Interviewer: What surface does this nanobody cover?

Designer: A largely helical face of an E2F/DP family winged-helix DNA-binding domain, where a hydrophobic patch is bordered by polar and charged side chains. Nothing here is measured in a lab: the structures are modelled, and each effect is judged from the predicted interface.

Interviewer: The target sequence is: HKIRSGVSGKLLPSETSLRSRCDTSLGLLTQKFADMLRHSPDGVLDLNVVCQKLGAPKRRVYDITNVLEGIKLIRKKSKSHIQWL

The starting nanobody is: QVQLVESGGGVVQAGGSLRLSCAASGSHFYIIATAWYRQAPGNVRRLVAAILNEVGRKNYEDSVRGRFTISRDNAENTVSLQMNSLKPEDTAIYYCNVMAEGERDFRLFLSWGQGTQVTVSS

Modelled complex:
């Protein structure tokens, strides 16, 4: 009965769905965040851009970065920028 | 709530191997990341290895890179640390740490195991 990706992914067919589904699954948001980092120039990402593209409030984005920082996959370059390690 | 049970610790000769396991139990959570930390006498607890469960991305402390391997079982509730070429400086209490999200409240929380002793004799 584990339906991790289905909740968020099933509801992202539009821009409204992208923004409105930001609170459903940290696992899915983390996957999307990792994809953005993987394709970012120099492994650097602007968290304001992340919030915009994921349709996620800053609180959820900070949940993601707290996880990634905690396992030393990223570091903070500045208040709004993180870097892939 | 999630409960973690570590196993696999013990005493081993330098150059030997041990495999630690961390089994998570409980309900209504999804594990986002799993990590192993260790604490030697008189030192702070430090990250040894971690895995980002959904992505599969791994990270290792420099001193264990190439010797230790973190892996996730197909049953998402078990993570292992294979420790090869053990050295006396690897002697420590090893702790499992899980970063998880509650299914119903979407809150991020941490859980720690009780620790398992690894002793590497020369």
């Amino acid at each position: 009965h584990k339906i991790r990706s289905g909740v968020s992914g099933k509801l992202l067919p539009s821009e409204t769905s992208l923004r409105s589904r930001c609170d459903t699954s940290l696992g899915l948001l983390t996957q999307k965040f990792a994809d953005m980092l993987r394709h970012s120039p120099d492994g650097v990402l602007d968290l304001n851009v992340v919030c915009q593209k994921l349709g996620a409030p800053k609180r959820r984005v900070y949940d993601i970065t707290n996880v990634l920082e905690g396992i030393k996959l990223i570091r903070k370059k500045s208040k709004s920028h993180i870097q892939w390690l | 709530q999630v409960q973690l049970v570590e196993s696999g610790g013990g005493v081993v000769q330098a150059g030997g191997s041990l495999r630690l396991s961390c089994a998570a139990s409980g309900s209504h959570f999804y594990i986002i990341a799993t990590a192993w930390y260790r604490q030697a006498p008189g030192n702070v607890r430090r990250l040894v290895a971690a895995i980002l469960n959904e992505v599969g991305r791994k990270n290792y402390e420099d001193s264990v890179r190439g010797r230790f391997t973190i892996s996730r079982d197909n049953a998402e509730n078990t993570v292992s640390l294979q420790m090869n070429s053990l050295k006396p400086e690897d002697t420590a209490i090893y702790y499992c740490n899980v970063m998880a999200e509650g299914e119903r409240d979407f809150r991020l929380f941490l859980s720690w195991g009780q620790g398992t002793q690894v002793t590497v004799s020369s």

Numbering runs sequentially along each chain, with no antibody scheme. The first step changes the nanobody's Ile32 to Phe and Glu101 to Asp. How would you categorise it?

Designer: Predicted affinity-neutral, so neither replacement stays. The pose shifts, but Phe32 in CDR1 still meets the target's Leu26 and Val67. Asp101 in CDR3 keeps the hydrogen bond to the target's Leu26 backbone and the salt bridge with its Arg60.

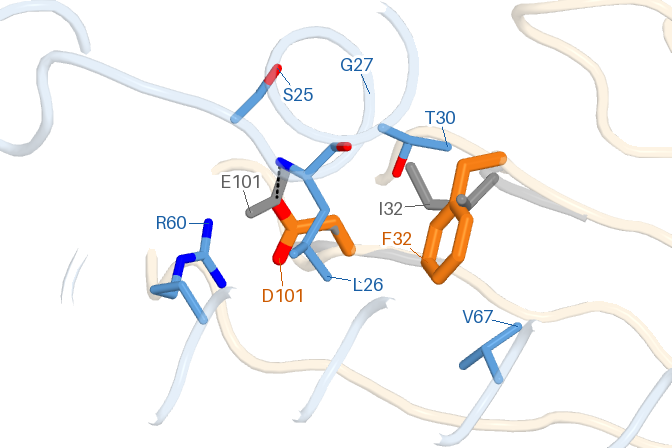
Ile32 to Phe and Glu101 to Asp near the target's Leu26, Arg60 and Val67, with old side chains gray, new ones orange and target residues blue. Here and below, any dashes link polar atoms that lie close in one sampled model; the description keeps to bonds found in a majority of the models.

Interviewer: Is the Glu54 to Val variant predicted to bind more strongly?

Designer: Yes, and it becomes the best design so far. This CDR2 position gives up a hydrogen bond to the target's Gln31 but still lies against it, and now reaches Thr30 too. A compact nonpolar group probably suits that helix surface better than a charge that prefers water.

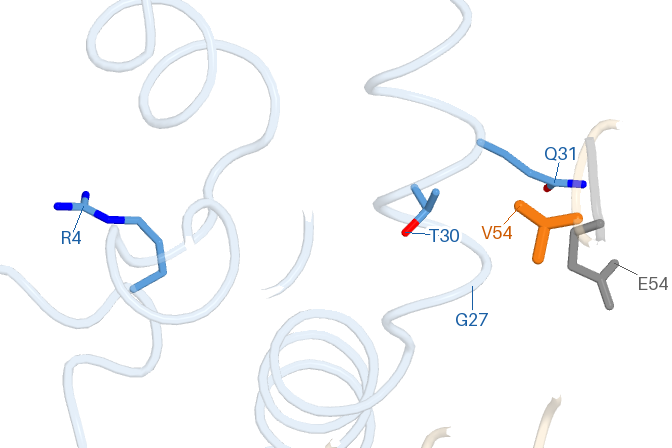
Glu54 to Val beside the target's Gly27, Thr30 and Gln31.

Interviewer: True or false: with Met99 to Lys and Asp105 to Thr, predicted binding falls below the best design so far.

Designer: False; it improves, and both carry forward. In CDR3, Lys99 keeps the target's Val67 and trades Ile71 for Gly70 as the pose shifts. Position 105 has no stable contact before or after. The contacts don't explain the gain, and neither replacement can be credited alone.

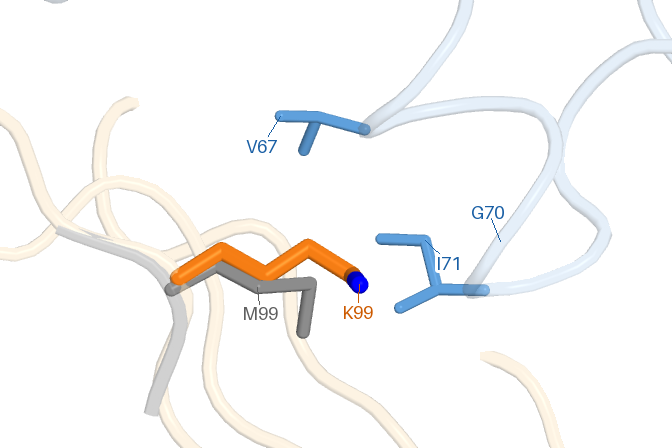
Met99 to Lys near the target's Val67, Gly70 and Ile71.

Interviewer: Where does Leu108 to His fall?

Designer: It is predicted to be strongly affinity-reducing and is dropped. Leu108 in CDR3 rests against the target's Leu26, Asp63 and Val67. Histidine loses Val67, and the shifted pose costs CDR2 contacts with Ile71. A polar ring is probably a poor match for this greasy spot.

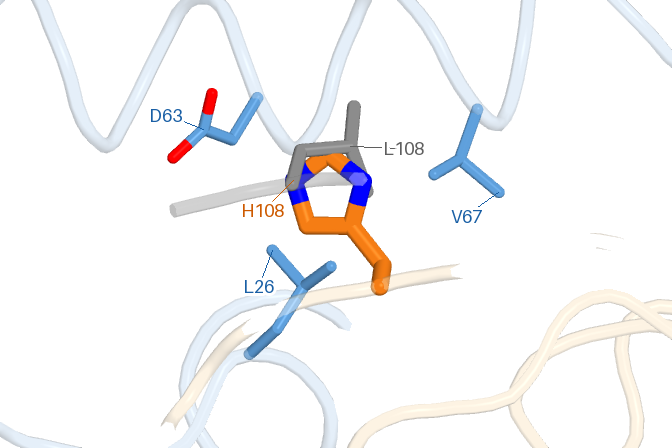
Leu108 to His by the target's Leu26, Asp63 and Val67.

Interviewer: Do Leu52 to Trp and Asn59 to Pro strengthen predicted binding?

Designer: No, it appears far weaker, so both are discarded. Leu52 in CDR2 nestles among the target's Thr30, Leu68, Ile71 and Leu73; the bulkier tryptophan gains Ala34 but loses Ile71. Proline touches Leu73 but cannot donate Asn59's hydrogen bond to the Ile71 backbone. Either could be responsible.

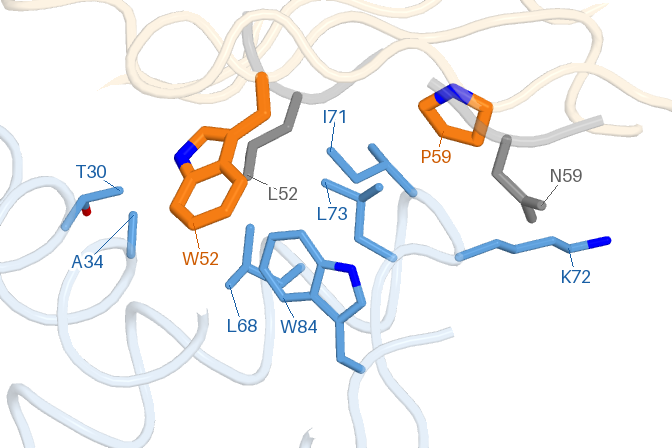
Leu52 to Trp and Asn59 to Pro near the target's Thr30, Ala34, Leu68, Ile71 and Leu73.

Interviewer: True or false: Ala33 to Val with Glu103 to Leu lowers predicted binding.

Designer: True, and neither is kept. Val33 in CDR1 adds the target's Val67 to its Ile71 contact, but the pose moves and the binder's Leu52 leaves Ile71. Position 103 in CDR3 merely grazes Arg19 before and Arg21 after. Crowding at 33 is plausible, though not isolated.

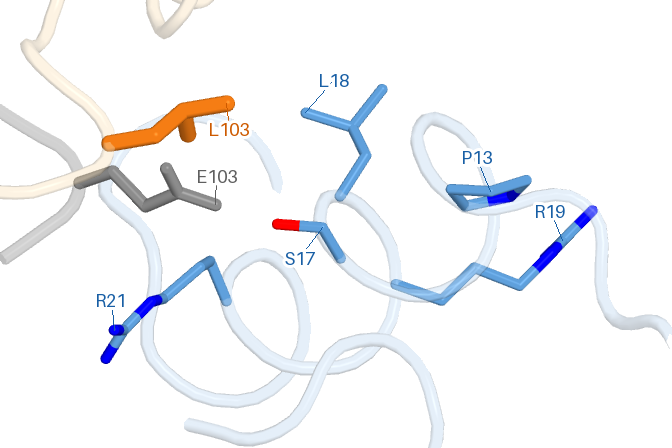
Glu103 to Leu near the target's Arg19 and Arg21.

Interviewer: How would you classify Phe106 to Leu?

Designer: Affinity-neutral in the model, so phenylalanine stays. This CDR3 residue's backbone hydrogen bond to the target's Arg60 gives way to glancing contact with Arg59 and Arg60. Apparently neither the ring nor that bond is essential.

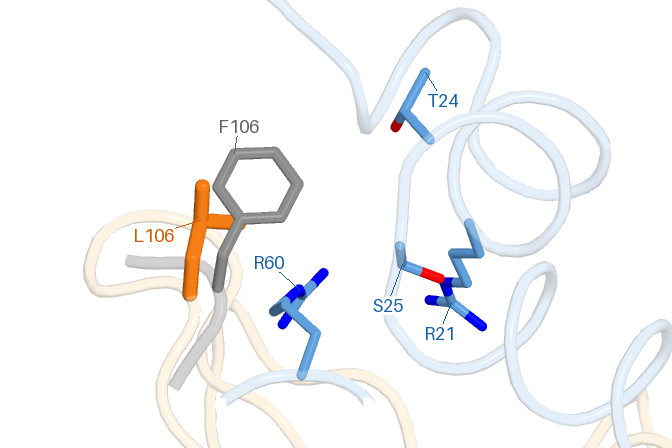
Phe106 to Leu near the target's Thr24, Ser25 and Arg60.

Interviewer: Is a variant with Ala35 to Val and Ala50 to Leu expected to bind more strongly?

Designer: No, it appears far weaker and is set aside. Ala50 in CDR2 sits against the target's Ile71, which Ala35 in CDR1 just brushes. Larger side chains may leave Ile71 no room, but the model finds no reliable pose, so the new contacts are unknown.

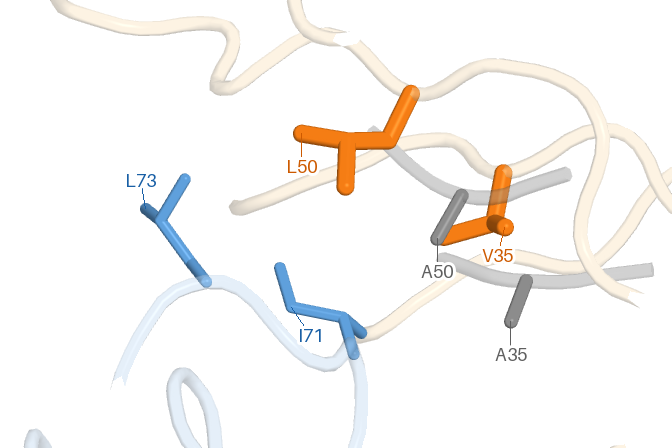
Ala35 to Val and Ala50 to Leu with the target's Ile71 and Leu73.

Interviewer: True or false: Val55 to Gln weakens predicted binding.

Designer: True, so valine stays. This CDR2 position moves from the target's Gln31 to Ala34 as the pose shifts. The longer, polar side chain gains no hydrogen bond and may fit the helix less snugly.

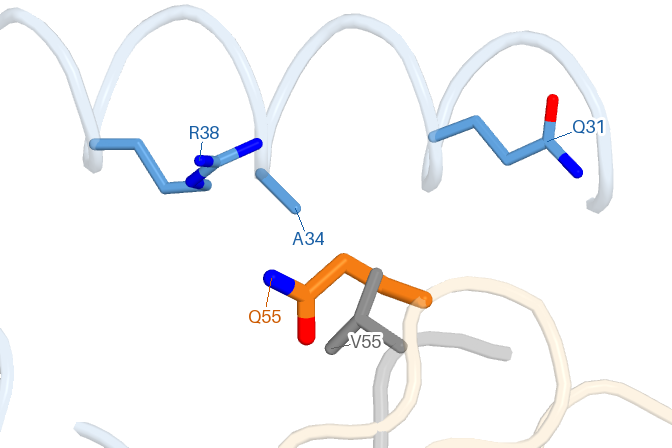
Val55 to Gln beside the target's Gln31, Ala34 and Arg38.

Interviewer: Which category fits Ser27 to Thr with Phe29 to Asn?

Designer: Predicted affinity-neutral, and they are not adopted. Neither CDR1 position holds a lasting target contact, before or after. The binder's Ile32 picks up the target's Thr30 without evident benefit.

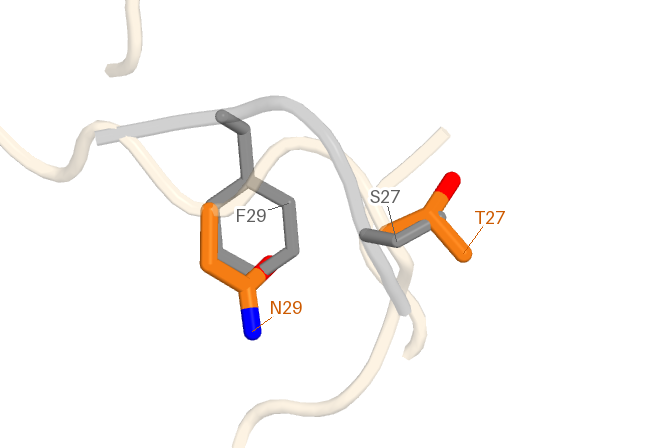
Ser27 to Thr and Phe29 to Asn, with no target residue close enough to draw.

Interviewer: Do His28 to Leu and Phe106 to Tyr raise predicted affinity?

Designer: No, it appears comparable, so the best design so far stands. Position 28 in CDR1 stays clear of the target. Tyr106 keeps the bond to the target's Arg60, which uses the binder's backbone and needs no hydroxyl.

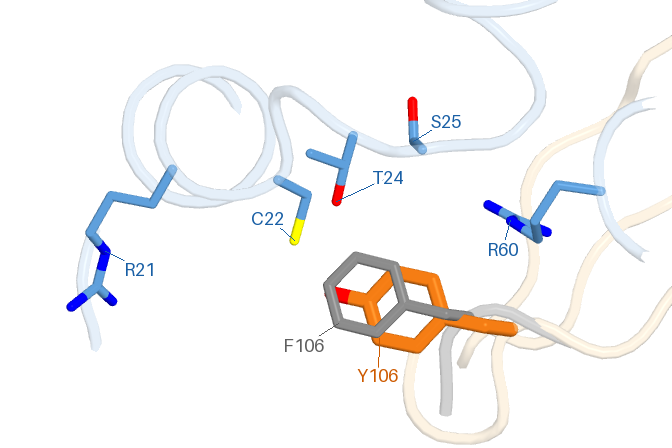
Phe106 to Tyr near the target's Thr24, Ser25 and Arg60.

Interviewer: True or false: with Arg57 to Glu and Lys99 to Tyr, predicted binding declines.

Designer: False; it rises, and this becomes the best design so far. Glu57 in CDR2 touches the target's Leu73 and Trp84, as arginine does. Tyr99 adds Ile71 to Val67 and Gly70, and the binder's Asn59 regains a hydrogen bond to the target's Lys72 backbone. Both replacements remove positive charge near a basic domain, which may help, but their shares can't be separated.

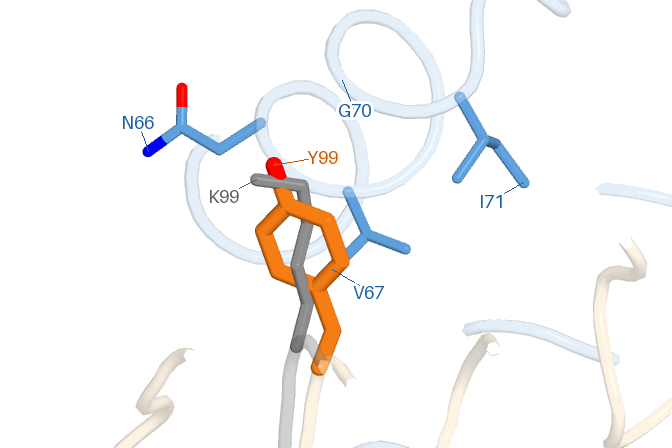
Lys99 to Tyr by the target's Val67, Gly70 and Ile71.

Interviewer: How does Leu52 to Ile rate?

Designer: As affinity-reducing in the prediction, so leucine stays. Isoleucine keeps the target's Leu68 and Leu73 but loses Thr30 and Ile71. The two are equal in size and similarly hydrophobic, so the branch point probably matters.

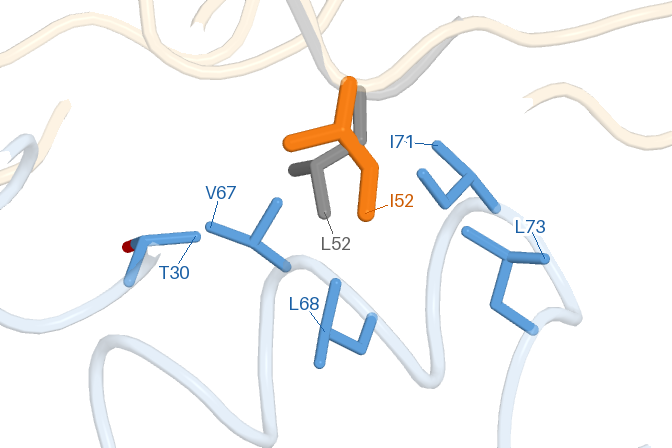
Leu52 to Ile among the target's Thr30, Leu68, Ile71 and Leu73.

Interviewer: Is binding predicted to strengthen with Ser27 to Pro and Asn59 to Gly?

Designer: No, it appears weaker, and both are dropped. Position 27 still has no firm contact. Glycine forfeits Asn59's hydrogen bonds to the backbone of the target's Ile71 and Lys72, and only skims Leu73. That is the likelier cause, although proline could also reshape CDR1.

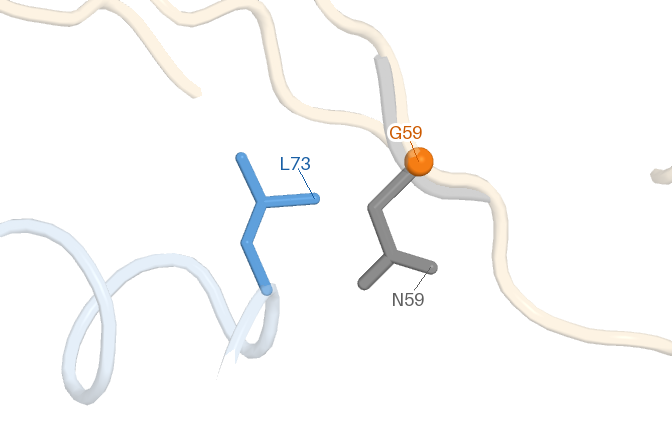
Asn59 to Gly near the target's Leu73.

Interviewer: True or false: Tyr30 to Asn reduces predicted binding.

Designer: False; it appears just as good, though tyrosine is retained. This CDR1 residue only brushes the target's Ile3 and Arg4. Losing that touch, and the bond from the binder's Phe106 to Arg60, seems to cost little.

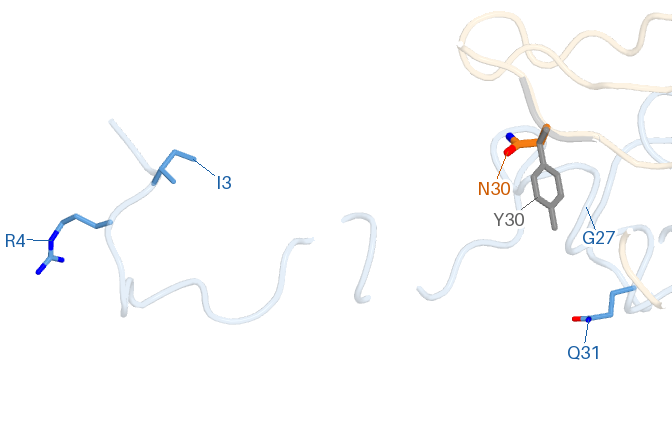
Tyr30 to Asn near the target's Ile3 and Arg4.

Interviewer: How would you categorise Asn59 to Ser with Leu108 to Phe?

Designer: Predicted affinity-reducing, so neither stays. The shorter serine bonds to the target's Ile71 backbone but misses Lys72. Phe108 keeps leucine's partners, while the binder's Tyr99 loses the target's Gly70. Shorter reach, added bulk or both could be the cause.

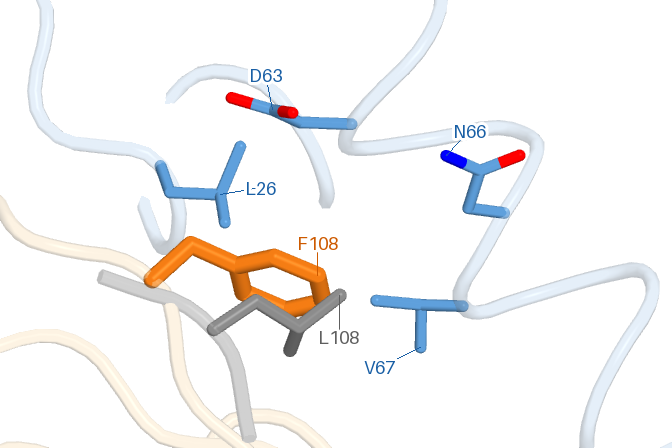
Leu108 to Phe by the target's Leu26, Asp63 and Val67.

Interviewer: Do Tyr99 to Asn and Glu103 to Leu improve predicted binding?

Designer: No, it appears comparable, and they are not kept. Asn99 holds only the target's Val67, the binder's Leu52 loses Ile71, and position 103 has no steady partner either way. The contacts don't explain this tolerance, which cautions against crediting the tyrosine ring for the earlier gain.

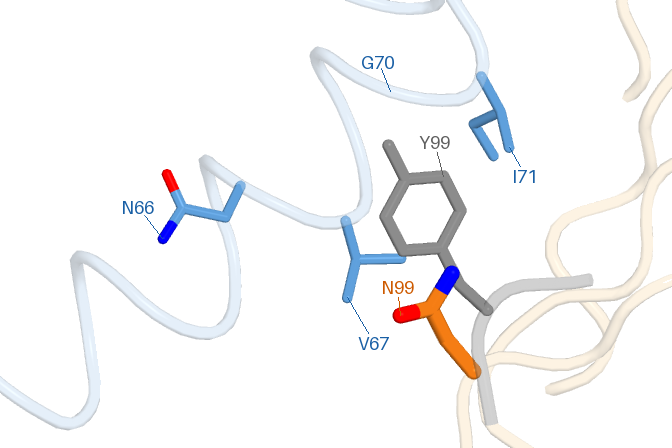
Tyr99 to Asn near the target's Val67, Gly70 and Ile71.

Interviewer: Which design comes out best overall?

Designer: The one carrying Glu54 to Val, Arg57 to Glu, Met99 to Tyr and Asp105 to Thr. It is predicted to bind far better than the start, with a confidently modelled interface.

Its sequence is: QVQLVESGGGVVQAGGSLRLSCAASGSHFYIIATAWYRQAPGNVRRLVAAILNVVGEKNYEDSVRGRFTISRDNAENTVSLQMNSLKPEDTAIYYCNVYAEGERTFRLFLSWGQGTQVTVSS

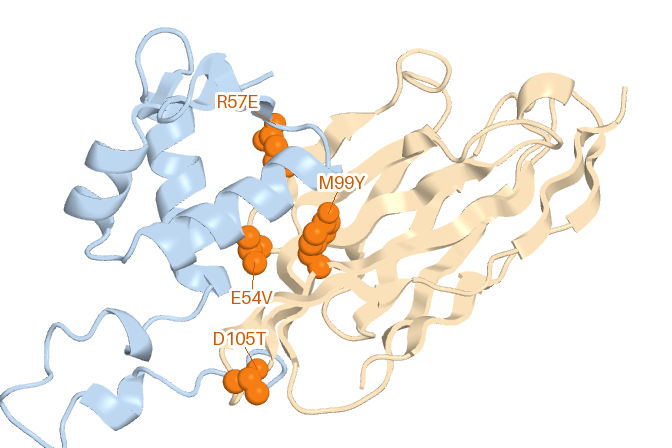
The final complex, with the target pale blue, the binder pale orange and side chains that differ from the start as orange spheres.

Interviewer: So what does this target want from a binder?

Designer: The predictions favor closely fitted nonpolar side chains over the target's Leu26, Val67, Leu68, Ile71 and Leu73. In the binder, that means leucine at 52 and 108, and probably small alanines at 33, 35 and 50. Valines at 54 and 55 suit the helix around the target's Gln31, and Val54 is the only gain traced to a single replacement.

Around that core, they favor the binder's Asn59 bonding to the target's backbone, since every variant replacing it fares worse, though always with a second change. The binder's Tyr37 bond to the Gly70 backbone and an acidic residue at 101 facing Arg60 persist, but their necessity is untested. Glu57 with Tyr99 is favored as a pair, while binder positions 30, 99 and 106 show some latitude.

What they disfavor is extra bulk around the target's Ile71, a different branching at binder position 52, and polar replacements such as Gln55 or His108.